Designing a nanobody against Dictyostelium NEDD8-like protein 1

The target is NEDD8-like protein 1, a ubiquitin-like protein from Dictyostelium.

Target sequence: MLVKVSIHGQEYDLEVQPTDKIQEIKSKINELNGTPVEQIHPYIAGHAMKDGTTISDYPQIVEGSKIQVRVILKSQSDNSEKSEKSGKSEKDCILM

Starting nanobody: EVQLVESGGGLVQAGGSLRLSCVASGITISNHQLAWYRQPPGNERDWVATILRSYTAYADSVKGRFTVSRDNAKNTLYLQMNSLEPEDTATYYCWDNWEEIWGQGTLVTVSS

Co-folded model of the target and the binder:
Amino acid sequence: MLVKVSIHGQEYDLEVQPTDKIQEIKSKINELNGTPVEQIHPYIAGHAMKDGTTISDYPQIVEGSKIQVRVILKSQSDNSEKSEKSGKSEKDCILM
Amino acid sequence: EVQLVESGGGLVQAGGSLRLSCVASGITISNHQLAWYRQPPGNERDWVATILRSYTAYADSVKGRFTVSRDNAKNTLYLQMNSLEPEDTATYYCWDNWEEIWGQGTLVTVSS
Repeated sequence: MLVKVSIHGQEYDLEVQPTDKIQEIKSKINELNGTPVEQIHPYIAGHAMKDGTTISDYPQIVEGSKIQVRVILKSQSDNSEKSEKSGKSEKDCILM
Repeated sequence: EVQLVESGGGLVQAGGSLRLSCVASGITISNHQLAWYRQPPGNERDWVATILRSYTAYADSVKGRFTVSRDNAKNTLYLQMNSLEPEDTATYYCWDNWEEIWGQGTLVTVSS
């Protein structure tokens, strides 16, 4: 089915299937505009759509529905590892 | 200046019916994606029904009892609620997903 995604006030048409997982939707958006998947947060009426769920888990979505996408740079995966590519950054978590 | 205004809420006995209206002003809502949501006392706002063109969808808890419709000539969204149950008690809001606006809500109280 065809839906619309709204990103930074721009609308894109996106072909989706009821069985598509939300992370697959994020991958399709990444292909459209290059936004890293971990920064993509789709919403329906203020409710975040979660990874691991499918389009069919959101029965409010019908043919032609708009999904609002927020781009959030404070994704947990961005935090400390980007600039420190030494083995050190890989293993701050090891010290736990 | 753009507004959605709900009306038609009130007190009703279990098994009864109500029809809610949502009148839009400052915009034309024909062909918009519209929805009804409800917020039970002390709870989150829950989705009830969606209408977009000829497509409709309903939450499982209201299927067969509630009907969403619109009258484009009156710029109005409706929710017909039949066979009401006490768990249907909530403030009902209309939502325009394209304008991203809520109405102020109308209270429905269903007594046993």

The site combines target strand residues Lys4, Ser6, Lys66 and Gln68 with loop residues Ile44, Ala45, His47, Pro59, Gln60 and Val62 through Ser65. Numbering is sequential along each chain, including the nanobody. The structures and the direction of every binding change come from computation, and no measurement has confirmed them. Each trial alters the reference, the best design so far, and is compared with it.

Trial 1 combines p.Tyr55Phe in CDR2 with p.Asn97Pro in CDR3, and ranks far lower. Binder Tyr55 lay against target Val62 and Glu63, while binder Asn97 hydrogen-bonded to the backbone of Lys66 and, through its own backbone, to Gln68. The variant has no reliable placement. Proline lacks both the side-chain amide and the backbone NH, a plausible cost, but the changes are not separated.

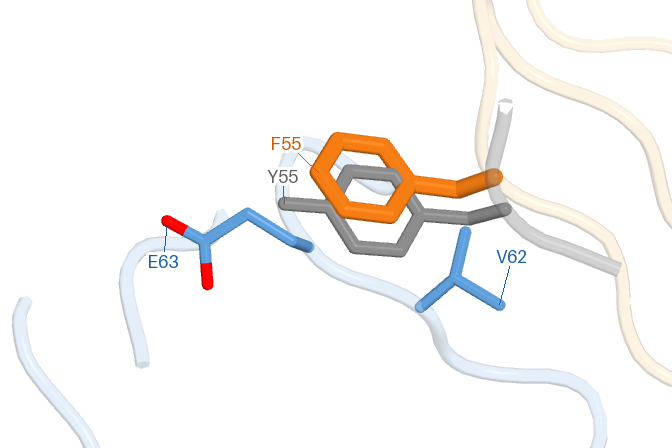
The p.Tyr55Phe change beside Val62 and Glu63, with the old side chain gray, the new one orange and target residues blue. In every panel, a dashed line is a polar contact in that particular model; the description keeps to bonds found in a majority of the models.

Trial 2, p.Thr50Leu in CDR2 with p.Trp98Tyr in CDR3, is predicted to weaken binding. Binder Thr50 hydrogen-bonded to the target's Gln60 backbone and touched Val62, and binder Trp98 rested on Lys66. Leucine has no hydroxyl and tyrosine offers a smaller ring. Either could matter, and the new arrangement is uncertain.

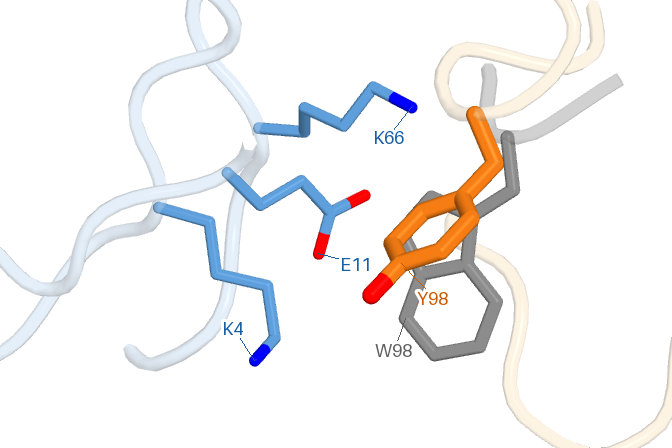
The p.Trp98Tyr change with target Lys4, Glu11 and Lys66.

Trial 3 makes p.Gln33Asn in CDR1, and predicted affinity decreases. The shorter amide keeps its hydrogen bond to target Ser65 but loses the packing there and the bond to the Lys66 backbone. Binder Thr50 also lets go of Gln60. New contacts from CDR3 to target Gly64 and Lys66 apparently do not compensate.

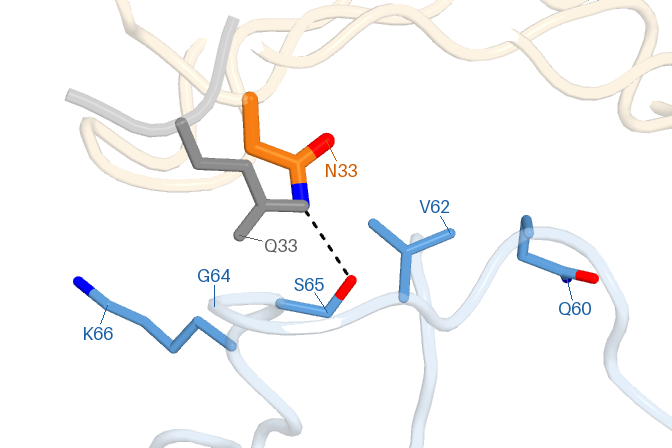
The p.Gln33Asn change with target Gln60, Ser65 and Lys66.

Trial 4 pairs p.Thr50His with p.Trp95Arg in CDR3, for a large predicted loss. Histidine replaces the small residue bonded to target Gln60, and arginine puts a charge where binder Trp95 covered the nonpolar target Ala45. Crowding or a poorly accommodated charge could be responsible, but the model cannot place the variant with confidence.

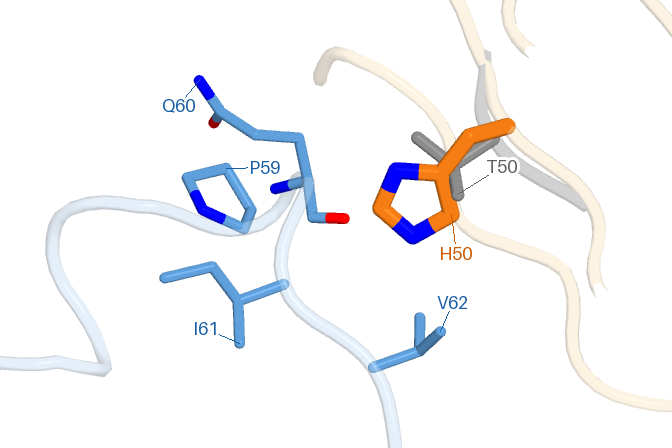
The p.Thr50His change laid onto the earlier pose, near target Gln60 and Val62.

Trial 5, p.Asn97Trp, ranks lower. A bulky indole replaces the amide that bonded to the target's Lys66 backbone. No dependable binding mode emerges, so a poor fit against the strand is only an inference.

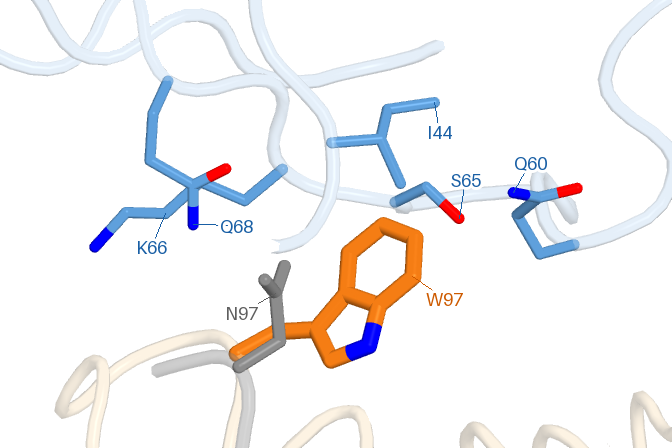
The p.Asn97Trp change with target Ile44, Lys66 and Gln68.

Trial 6, p.Asn97Tyr, is less likely to bind, by the model, and its placement is also doubtful. Tyrosine can hydrogen-bond, but its hydroxyl sits much farther out than the asparagine amide. Both aromatic results suggest that the target strand suits a short polar partner here.

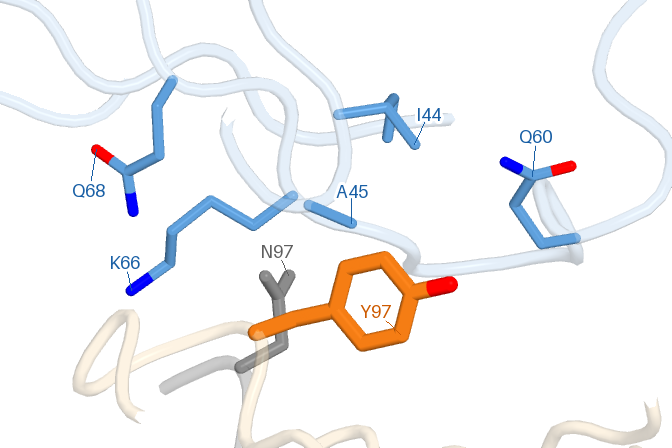
The p.Asn97Tyr change with target Ala45, Lys66 and Gln68.

Trial 7 makes p.Arg53Ala in CDR2 and ranks about the same. Binder Arg53 only grazed target Glu63, and alanine makes no lasting contact, so the opposite charges seem to have contributed little. The starting design remains the reference.

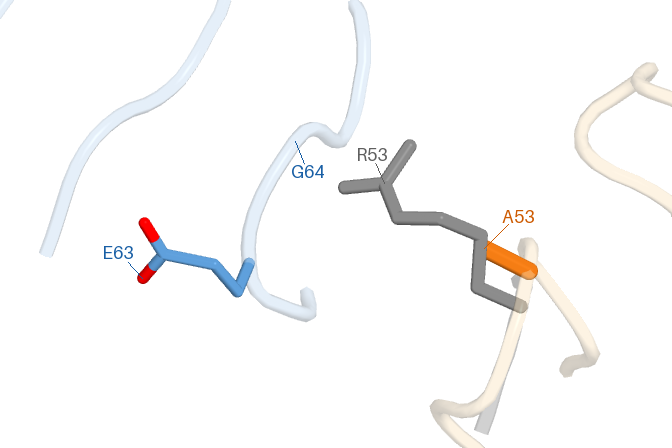
The p.Arg53Ala change near target Glu63 and Gly64.

Trial 8 combines p.Gln33Asn with p.Leu52His in CDR2, and predicted affinity increases. The binder shifts on the target. Its Asn33 touches Gly64 and hydrogen-bonds to Ser65, while His52 lies against Glu63 and Gly64, where leucine met Val62 and Gly64. Binder Asn97 gains packing against Lys66, and Trp98 moves its ring from Lys66 to Lys4 and bonds to the Gly64 backbone. Since Asn33 alone ranked lower, His52 makes the difference in this background, perhaps by laying a flat ring on the loop. Both changes enter the reference.

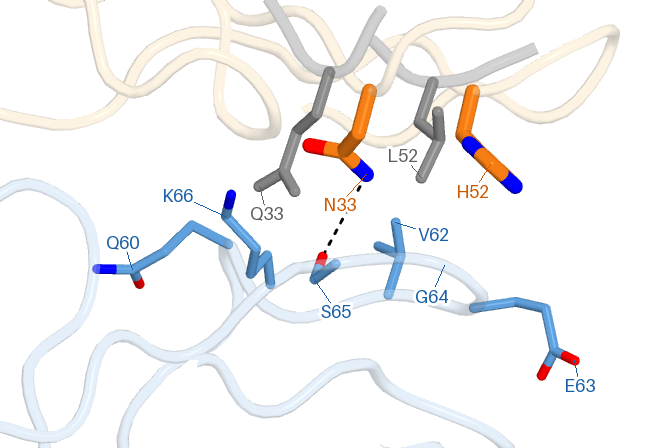
The p.Gln33Asn and p.Leu52His changes with target Val62 through Lys66.

Trial 9, p.Asn33Gly, brings a predicted loss. Without a side chain, this position gives up target Gly64 and Ser65, and the binder moves again. Its Thr50 picks up Val62, but Trp98 loses its hydrogen bonds to Gly64 and Lys66, and Glu100 no longer rests against Lys66. Asn33 may therefore help position CDR3.

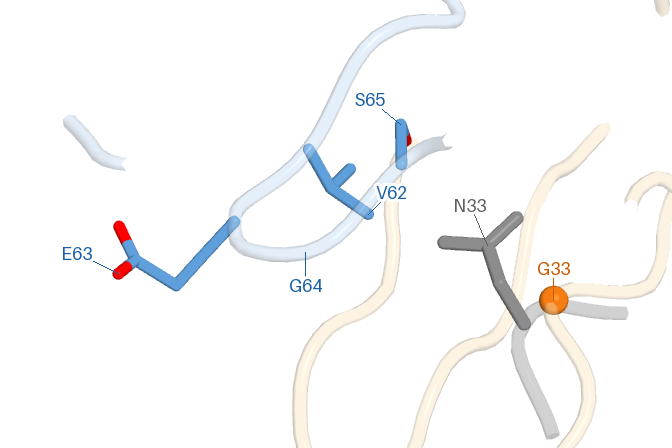
The p.Asn33Gly change with target Gly64 and Ser65.

Trial 10, p.Tyr55Thr with p.Glu99Asn in CDR3, is predicted to strengthen binding. The smaller binder Thr55 still meets target Val62, and His52 gains a hydrogen bond to the Glu63 backbone. Binder position 99 has no persistent target contact before or after, though it sheds a negative charge. Neither change can be credited separately, and both are carried forward.

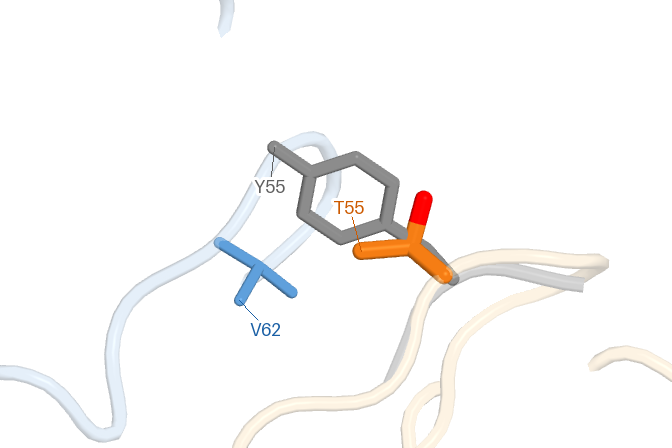
The p.Tyr55Thr change beside target Val62, with the old binder laid onto the new pose.

Trial 11 makes p.Glu100Lys in CDR3, and predicted affinity decreases sharply. In the reference, binder Glu100 lies against target Lys66 and forms a salt bridge with it. Reversing the charge probably turns attraction into repulsion, though the resulting complex is unresolved.

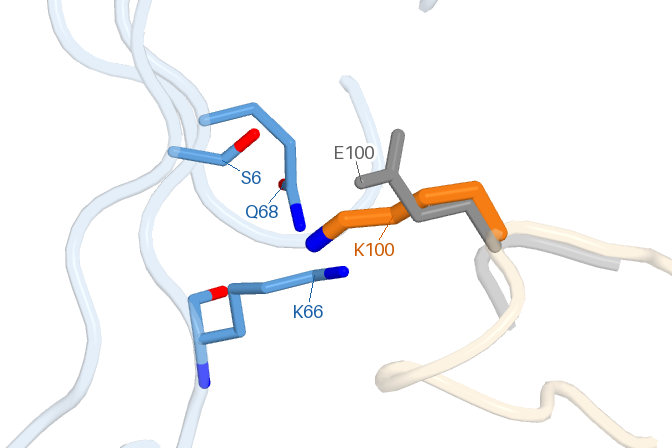
The p.Glu100Lys change laid onto the earlier pose, near target Ser6, Lys66 and Gln68.

Trial 12, p.Trp98Tyr on its own, ranks far lower. The binder's backbone bond to target Lys66 survives, but the contact with Lys4 and the hydrogen bond to the Gly64 backbone disappear. Tryptophan's broad ring and indole NH seem to serve both purposes in a way that tyrosine cannot.

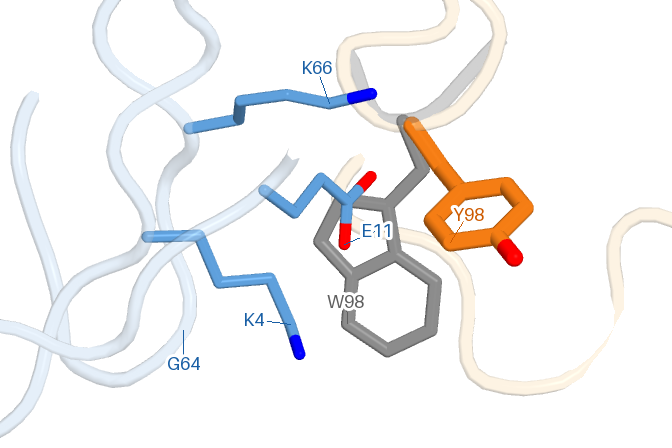
The p.Trp98Tyr change with target Lys4, Gly64 and Lys66.

Trial 13 joins p.Asn33Tyr to p.Asn97Leu and is much less likely to bind, by the model. It removes the binder amides that bonded to target Ser65 and the Lys66 backbone, and no convincing pose remains. Added bulk at 33 or lost polarity at 97 could each account for this.

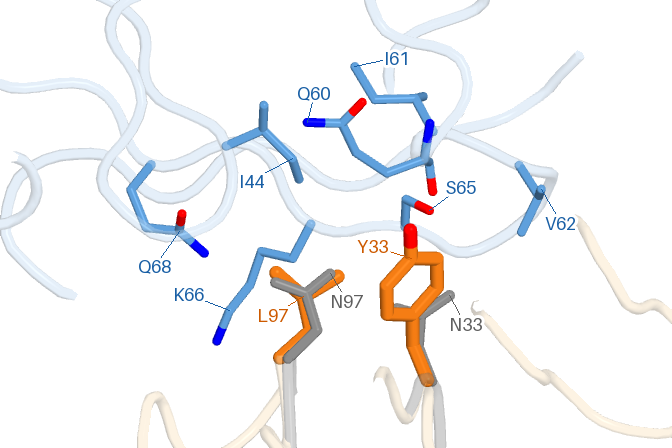
The p.Asn33Tyr and p.Asn97Leu changes laid onto the earlier pose, near target Ser65 and Lys66.

Trial 14, p.Asn33Met with p.Trp98Leu, gives a large predicted loss. Nonpolar side chains replace those that hydrogen-bonded to target Ser65 and Gly64, and the ring against Lys4 is gone. The placement is unreliable, and the cost cannot be divided between the changes.

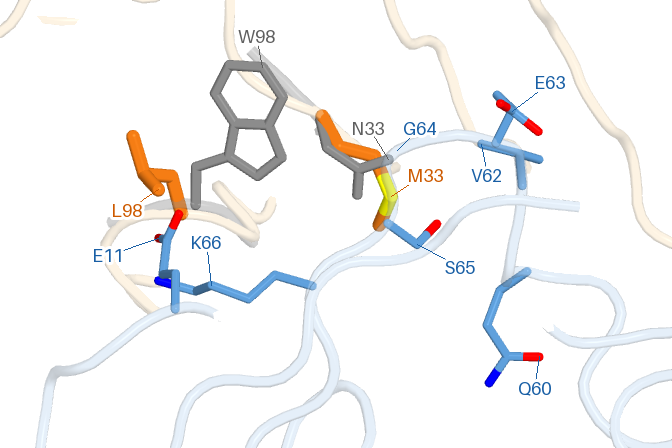
The p.Asn33Met and p.Trp98Leu changes with target Gly64, Ser65 and Lys66.

Trial 15 combines p.Ala57Val in CDR2 with p.Trp95Met, and ranks lower. Binder Val57 makes fuller contact with target Val62 than alanine did, and Met95 still covers Ala45. Elsewhere, however, binder His52 loses its bond to Glu63, and Glu100 loses its packing and salt bridge with Lys66. Those indirect losses may outweigh the local gain, whichever change causes them.

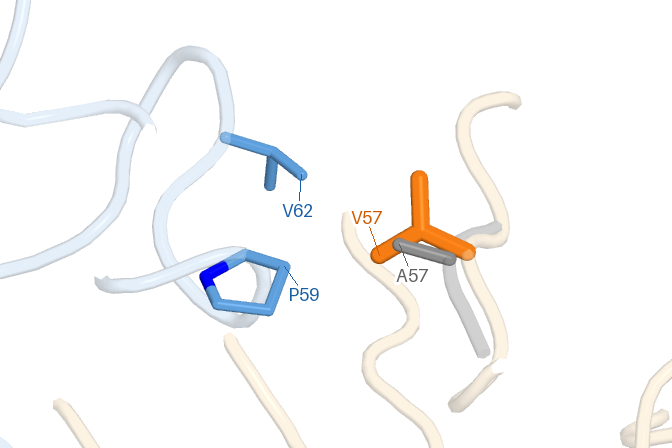
The p.Ala57Val change with target Pro59 and Val62.

Trial 16, p.His52Tyr, yields a predicted gain. Binder Tyr52 stays against target Glu63 and Gly64 but lacks histidine's hydrogen bond to the Glu63 backbone. The contacts alone do not explain the gain, although a larger ring may cover the exposed backbone at glycine better. Tyr52 joins the reference.

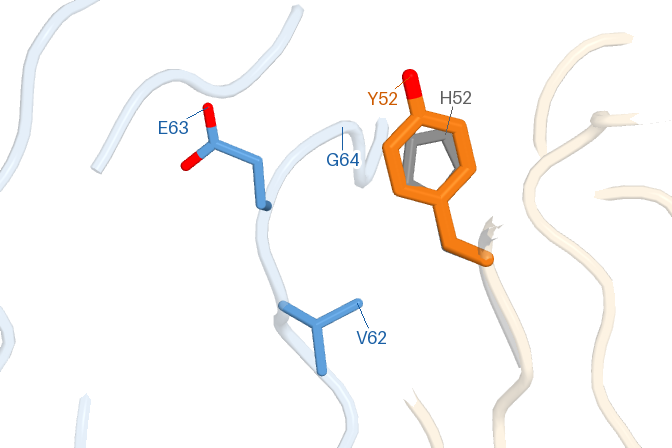
The p.His52Tyr change with target Val62, Glu63 and Gly64.

Trial 17, p.Trp95His with p.Asn97Asp, is predicted to weaken binding greatly. Histidine offers less nonpolar surface to target Ala45. Aspartate keeps asparagine's shape but cannot donate a side-chain hydrogen bond, which the Lys66 backbone may need. With paired changes and no trustworthy pose, both explanations are tentative.

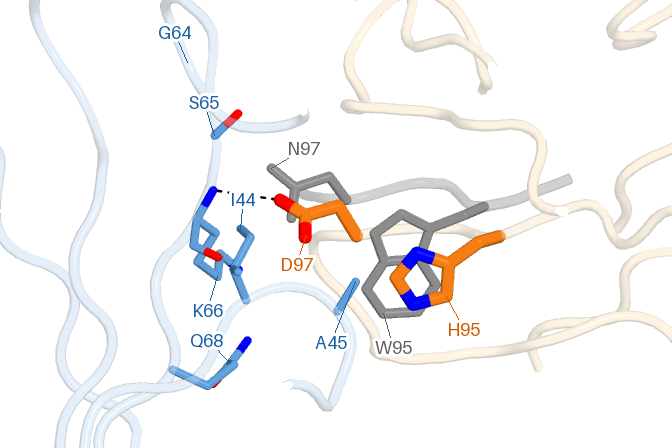
The p.Asn97Asp and p.Trp95His changes with target Ala45, Lys66 and Gln68.

Trial 18 restores the starting residue with p.Asn33Gln and ranks far lower. Glutamine keeps its contacts with target Ser65 but loses Gly64, while binder Thr50 releases Gln60 and Thr55 leaves Val62. The longer amide was preferred in the starting design, so the best length here appears to depend on the surrounding residues and the pose.

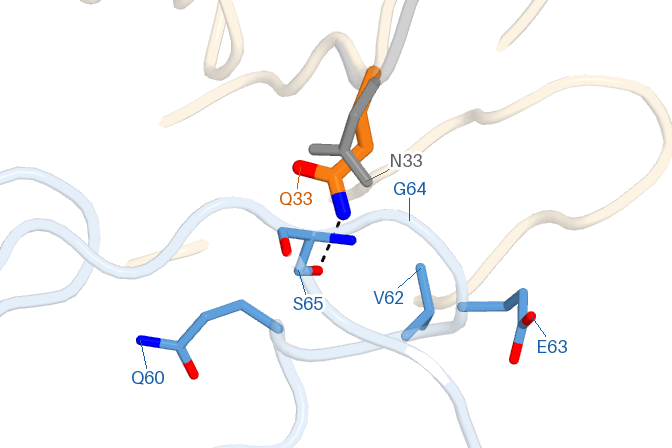
The p.Asn33Gln change with target Gln60, Val62, Gly64 and Ser65.

The best design overall comes from trial 16 and carries p.Gln33Asn, p.Leu52Tyr, p.Tyr55Thr and p.Glu99Asn. It ranks far higher than the start, and its interface is predicted with confidence.

Final nanobody: EVQLVESGGGLVQAGGSLRLSCVASGITISNHNLAWYRQPPGNERDWVATIYRSTTAYADSVKGRFTVSRDNAKNTLYLQMNSLEPEDTATYYCWDNWNEIWGQGTLVTVSS

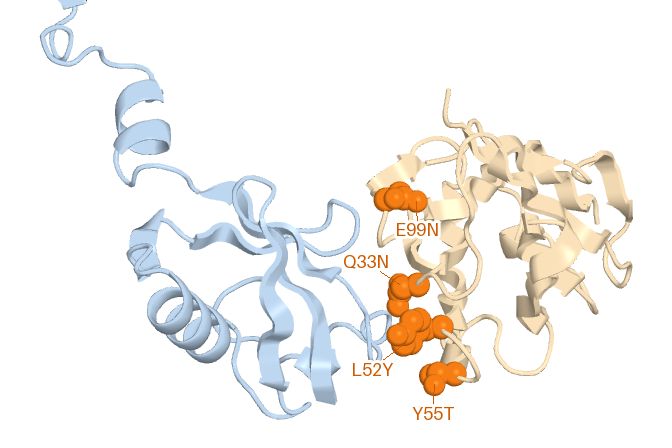
The final complex, with the target pale blue, the binder pale orange and side chains that differ from the start as orange spheres.

The predictions favor a binder that follows the target's Val62 to Lys66 stretch closely and hydrogen-bonds to its backbone. Binder position 52 suits a flat ring over Glu63 and Gly64, with tyrosine the best tried. Alongside that ring, 33 suits the short amide of asparagine at Ser65. In CDR3, the model prefers Asn97 against the Lys66 backbone, Trp98 spanning Lys4 and Gly64, and acidic Glu100 opposite the Lys66 charge.

The favored design also keeps Thr50 at target Gln60, Thr55 at Val62 and Trp95 at Ala45, though these positions were only varied in pairs. Its untested framework contacts place Tyr37 and Trp102 at Ala45, Trp47 at Pro59 and Gln60, and the Arg45 backbone at His47. Binder Arg53 appears dispensable. The predictions argue against a positive charge at 100, aromatic bulk at 97, a smaller ring at 98, and either removing or lengthening the side chain at 33 once its neighbors have changed.